# Minibinder variants against Neisseriales thioredoxin

The target is thioredoxin from Neisseriales.

Target sequence: MNPNTVKNRLRAALLAACLVFAAAPASADPALAQARFADLSGRPVGLDAFRGKVAVVNFWATWCAPCRKEMPMFDKVARELKGRGLAMVGVALDTPAEVGPFVKALRIGYPVWIGDAGTMKLMRALGNPAAGLPFTVVLDRDGKVVARLLGEVSEANLRAAVEPRL

Starting binder: SLSDYKTVDKDGNVSYTRESVERLYKEARERNKDNPEALEEIDYLYEEMMRDLDKDPDALAEHPIFQLLFLYRMASQQ

Backbone model:
């Protein structure tokens, strides 16, 4: 196979610049609070269940290599910090048929939900204008966005974003 | 899969051409014709990809293609 013309775009750098333009959220983002996703069985789900916890929302897809690389670390941190009030969720831009076997193969223990067209629009509203992946958003216990991490996230950077808020 | 929209020559070389992007776009719109939010996103991705191809026909970013394919596939699960 020839991977010939596929490239990462400079949009990752522009996304960092977009974070400079974003005002600090003063309250829960209405779009995020209203967002609905589906679990792997097609049941509607949303982020209201995470109020009272520090929530990490990770937007990913099975075709996204840096997403796949970071997920075992996300699972490790989620297990370690669950007792301190951390909740982790993945929102996949893929179908349940693609996601289910992948999550099983990686032994991901945190819930993984399925996005839709509204999810990409939400990611842009959250300061990711290319809707690039991976994209990680951290909510405090009141549902306020307190961090937006564009691109692959190291364990150190994930802990720095979540631990002060536990 | 993305392989459904690749142009593969007889020597096995793979590319994403303007023609295959236009075919995926048309098919994605047809499958989502009753979903205005999906159509808006499909059109946004298409315009972005066409601007990129106009600048550099060999430099198409991969993730808009995958996102467009995702919207195509999600419509098939209705």

All structures and binding effects described here are computed predictions, not measurements.

## A38H and E48I

The variant with A38H and E48I ranks worse than the starting design, which remains the incumbent. In binder helix 2, H38 rests against target A117, which alanine only grazes, while position 48 has no lasting contact either way. The binder also shifts on the target, and the added contact does not explain the decline.

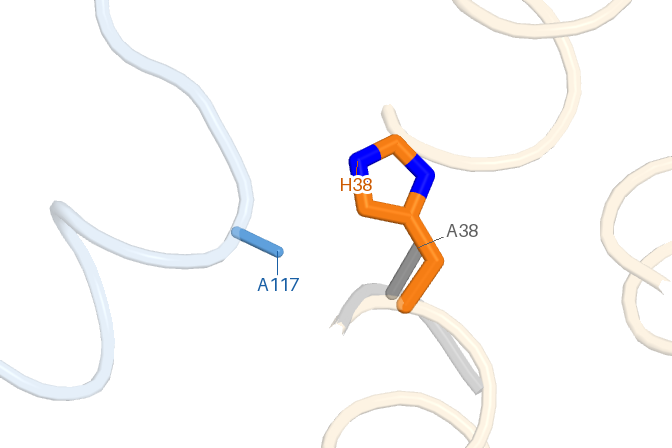
A38H beside target A117, with the old side chain gray, the new one orange and target residues blue. In every panel, a dashed line is a polar contact in that particular model; a bond that most other predictions lack is treated as absent in the text.

## D56G and F66H

The calculation favors D56G with F66H, and both are carried forward. In helix 3, histidine lies against target W63 as phenylalanine does, offering a smaller, more polar ring. Loop position 56 makes no persistent contact, though glycine may ease the turn. The binder's placement changes, and neither mutation can be credited alone.

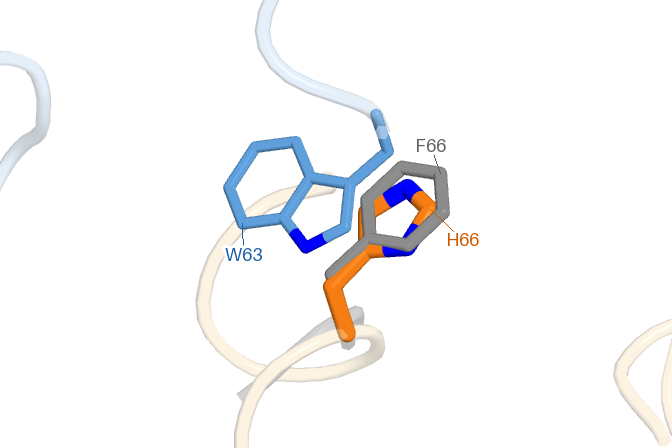
F66H beside target W63.

## Y44I and R73K

Y44I with R73K is predicted to be beneficial, making this variant the incumbent. Isoleucine keeps tyrosine's contact with target R124, so a ring appears unnecessary there. Lysine preserves arginine's salt bridge to target E98 and also touches T95.

Elsewhere, binder E41 gains contact with target K121 and a hydrogen bond to its backbone, and binder E62 reaches target W63. Binder E37 no longer sits near the like charge of target D116. Any of these changes could contribute.

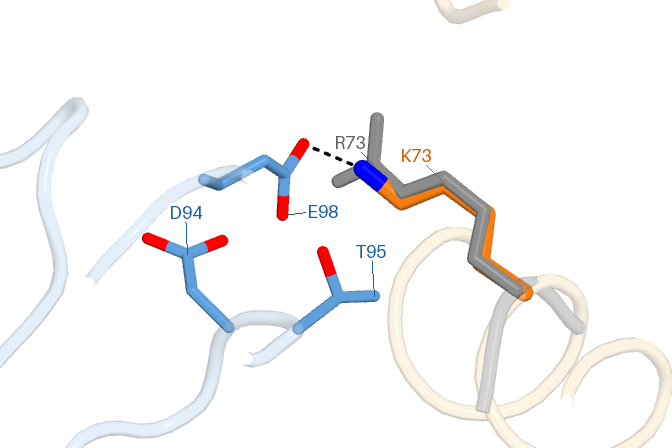
R73K with target D94, T95 and E98.

## L2I and I44L

Together, L2I and I44L are predicted to be neutral, and neither is kept. Loop position 2 has no stable contact before or after. Leucine meets target R124 just as isoleucine does, suggesting that either shape suits the aliphatic stretch of that arginine.

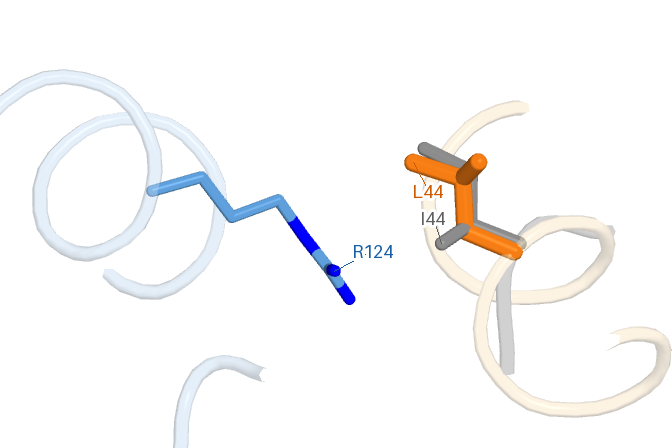
I44L beside target R124.

## I44L, D58N and Y72K

Combining I44L, D58N and Y72K ranks better, and all three enter the incumbent. L44 again lies against target R124, while neither loop position 58 nor helix 3 position 72 engages the target. Since I44L appears in the preceding neutral variant, the gain may come from the other mutations, perhaps through folding or a more positive charge. The contacts do not explain it.

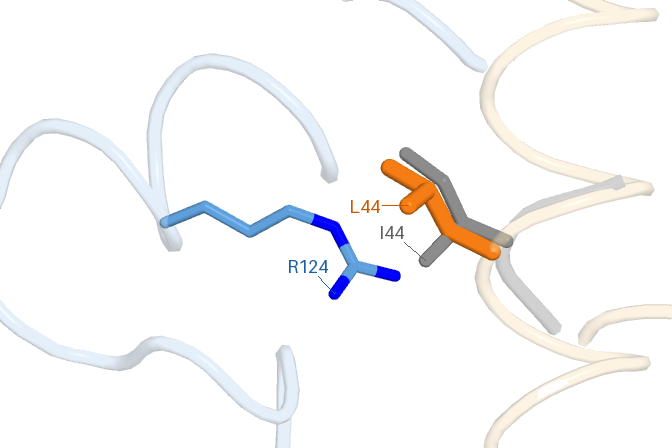
I44L next to target R124.

## E37D and E62I

The calculation disfavors E37D with E62I, so the incumbent stands. In helix 2, E37 lies against target G118 and K121, whereas the shorter aspartate only brushes A117 and K121. I62 loses glutamate's contact with target W63, and binder Q67 loses target L93. Binder E40 gains a salt bridge to target K121, apparently too little to compensate.

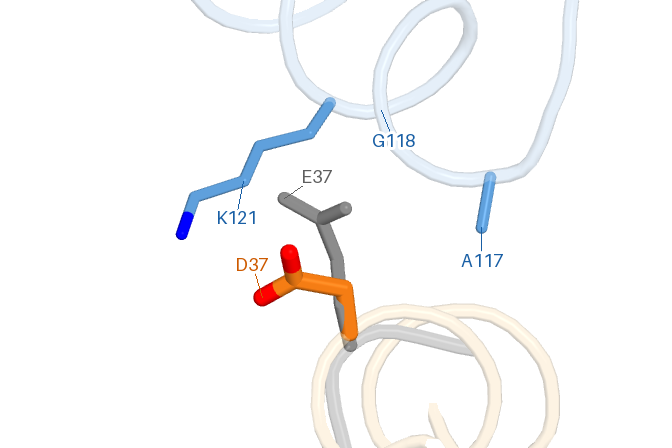
E37D with target A117, G118 and K121.

## E62N and M74Y

E62N with M74Y ranks worse and is dropped. Tyrosine extends methionine's contact with target T95 to P96 and I114, and binder F70 also reaches T95. Asparagine, like isoleucine before it, loses target W63. That shared loss suggests glutamate's reach matters at 62, although neither variant isolates it.

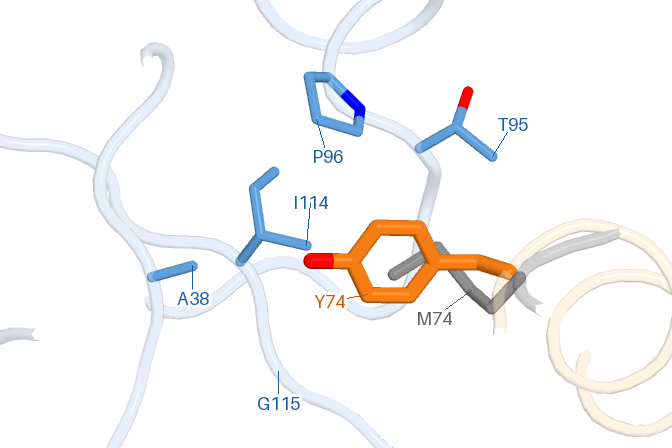
M74Y with target T95, P96, I114 and G115.

## E41A and M74L

Pairing E41A with M74L is predicted to be deleterious, leaving the incumbent unchanged. Binder E41 spans target A117, M120, K121 and R124, with a hydrogen bond to the K121 backbone and a salt bridge to R124. Alanine retains only A117. L74 trades target T95 for D116, and binder Q67 loses target L93. Removing the well-paired glutamate is a plausible cause, though not the only one.

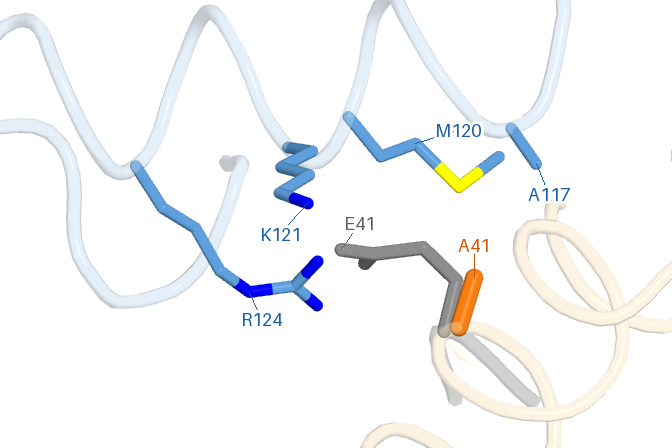
E41A with target A117, M120, K121 and R124.

## A38Y, E40K and L44E

The variant carrying A38Y, E40K and L44E is disfavored by the calculation and set aside. Y38 contacts target D116 and A117, but as with histidine, more bulk here accompanies a poorer prediction. K40 loses glutamate's faint contact with target K121, possibly through charge repulsion. E44 only skims target R124 despite its opposite charge, suggesting that nonpolar packing suits this spot better. Binder E37 also loses target G118.

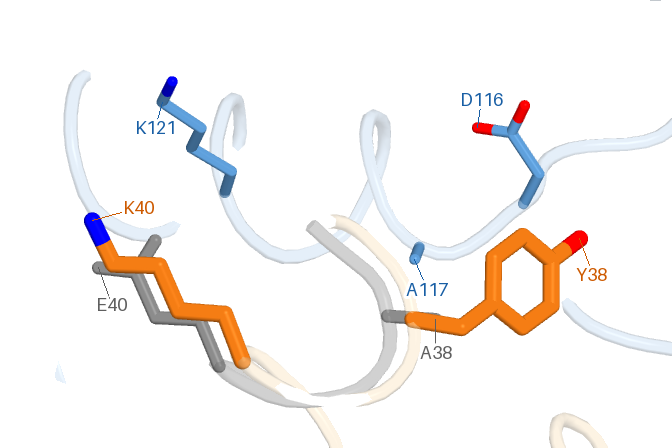
A38Y and E40K with target D116, A117 and K121.

## E41N and L45R

E41N with L45R ranks far worse and is not adopted. The variant has no reliably predicted placement, so its contacts are unknown. Asparagine removes the charge that pairs binder E41 with target R124. Arginine adds a positive charge where L45 lightly touches target M120 and R124. Together they may turn attraction into repulsion.

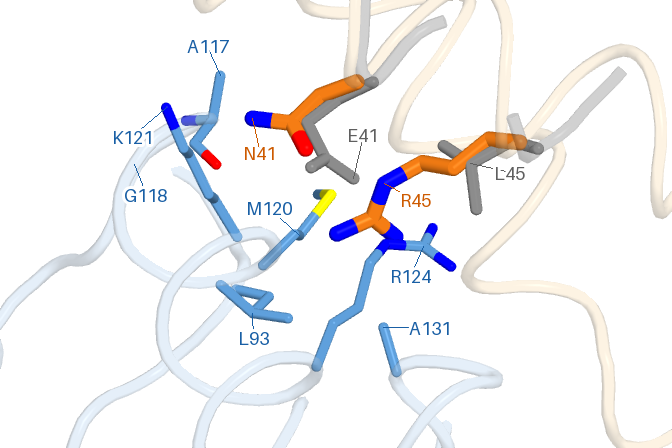
E41N and L45R overlaid on the incumbent's pose, near target M120, K121 and R124.

## H66Y and Q67K

The calculation strongly disfavors H66Y with Q67K, and the incumbent stays. No trustworthy binding arrangement emerges. In the incumbent, H66 meets target W63, while Q67 lies against target L93 and M120 and hydrogen-bonds to the A131 backbone. Lysine may bring an unpaired charge into these nonpolar surroundings, and the larger ring at 66 could add to the problem.

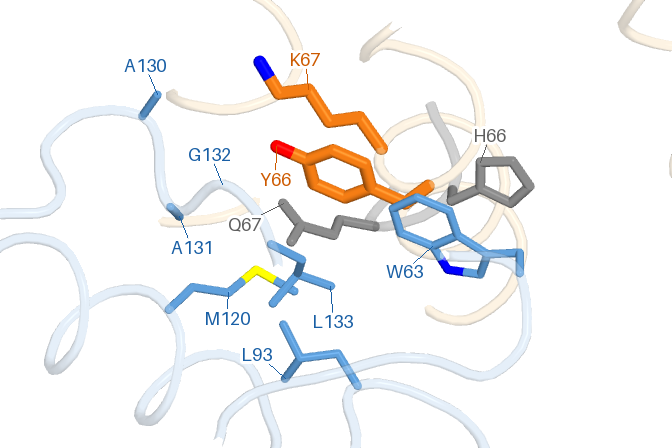
H66Y and Q67K overlaid on the incumbent's pose, near target W63, L93, M120 and A131.

## H63Y, Q67W and F70Y

H63Y, Q67W and F70Y together are predicted to be strongly deleterious and are discarded. The complex is too uncertain to assign new contacts. In the incumbent, binder H63 touches target W63, A130 and G132 and hydrogen-bonds to the A130 backbone. Binder F70 nestles among target L93, D94, G115, D116 and M120. Enlarging both along with Q67 may crowd helix 3 and disrupt its hydrogen bonds to the target.

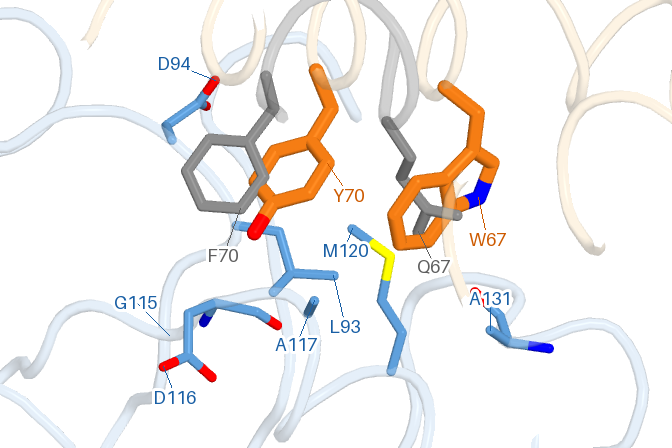
Q67W and F70Y overlaid on the incumbent's pose, near target L93, D94, M120 and A131.

## L44W and L71M

With L44W and L71M, the variant ranks far worse, and the incumbent is retained. Tryptophan reaches beyond target R124 to A130 and A131, and binder L45 settles against target M120. However, M71 loses leucine's contacts with target A117 and M120. Binder E37 loses target G118, and binder E41 no longer lies against target A117 or K121. The large ring may displace helix 2, or the loss of L71 may loosen the nonpolar center.

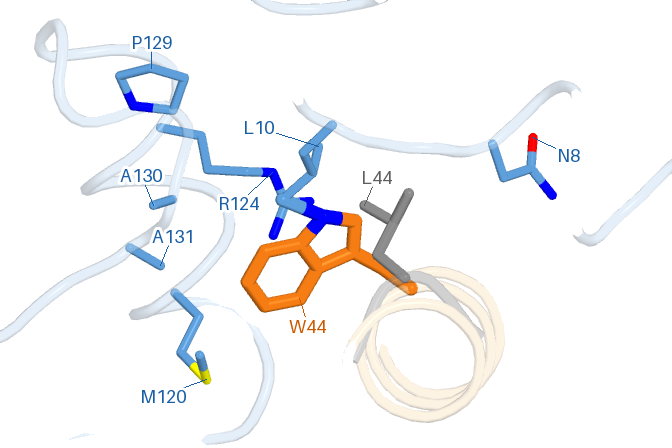
L44W with the old binder overlaid on the new pose, near target R124, A130 and A131.

## H66A and F70Y

H66A with F70Y is strongly disfavored by the calculation and is not kept. Its position on the target cannot be modelled with confidence. Alanine removes the ring that meets target W63, while tyrosine adds a hydroxyl to the ring beside target L93 and M120. Either lost packing or a poorly accommodated polar group could be responsible.

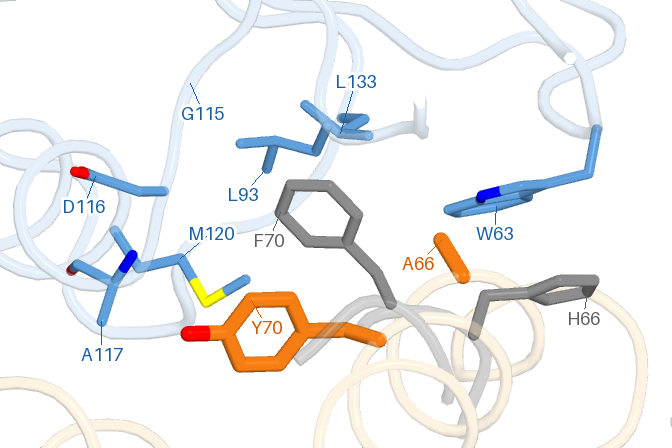
H66A and F70Y overlaid on the incumbent's pose, near target W63, L93 and M120.

## H66I, Q67I and F70Y

The combination of H66I, Q67I and F70Y ranks far worse, so the incumbent holds. I66 keeps target W63. I67 touches target W63 and M120 but gives up L93 and the hydrogen bond to A131. Y70 retains target L93 and D94 and hydrogen-bonds to the G115 and D116 backbones, but loses M120.

Binder E62 also loses target W63, and binder H63 loses target G132 and its hydrogen bond to A130. Tyrosine's new bonds apparently cannot offset these losses.

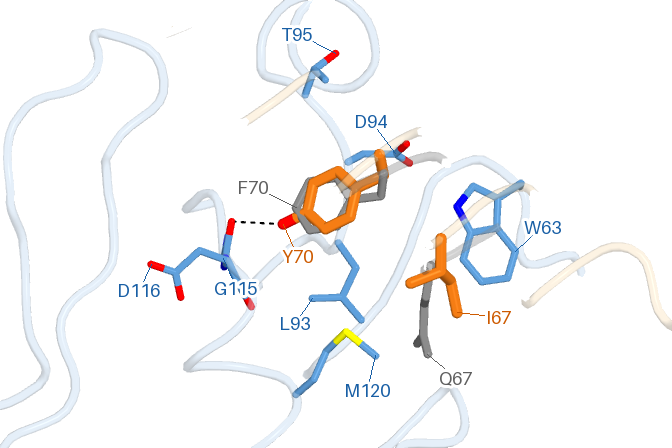
Q67I and F70Y with target W63, L93, D94, G115, D116 and M120.

## The resulting design

The best design overall carries Y44L (by way of isoleucine), D56G, D58N, F66H, Y72K and R73K. It ranks far better than the start, and its interface is predicted with confidence.

Final binder: SLSDYKTVDKDGNVSYTRESVERLYKEARERNKDNPEALEEIDLLYEEMMRDLDKGPNALAEHPIHQLLFLKKMASQQ

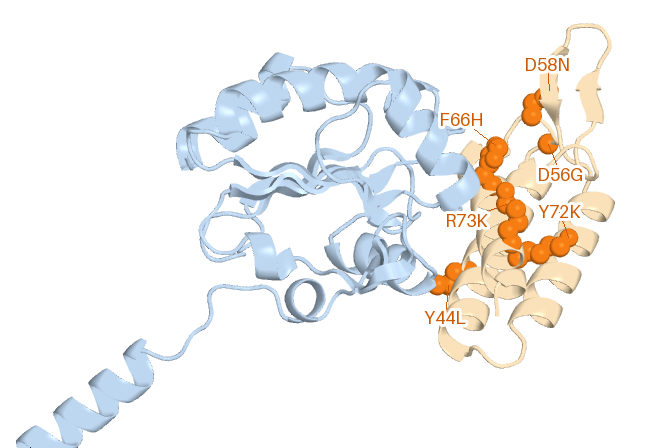
The final complex, with the target pale blue, the binder pale orange and side chains that differ from the start as orange spheres.

## What this target wants

On binder helix 2, the predictions favor long acidic side chains: E41 pairing with target R124, and E37 lying against target G118 and K121. Position 44 suits leucine or isoleucine against target R124.

On helix 3, they favor a nonpolar center of F70 and L71 around target M120, with binder H63 and Q67 hydrogen-bonding to the backbone of target A130 and A131. Binder E62 and H66 flank target W63. Further along, binder K73 pairs with target E98, and binder M74 rests on target T95.

The predictions argue against shortening binder residues 37, 41 or 62, adding positive charge near target K121 and R124, replacing Q67, or introducing Y70, W44 or a bulky residue at 38. Every variant combines mutations, so these preferences are inferences. Extra contacts at one position repeatedly accompany a worse prediction when established contacts elsewhere are lost.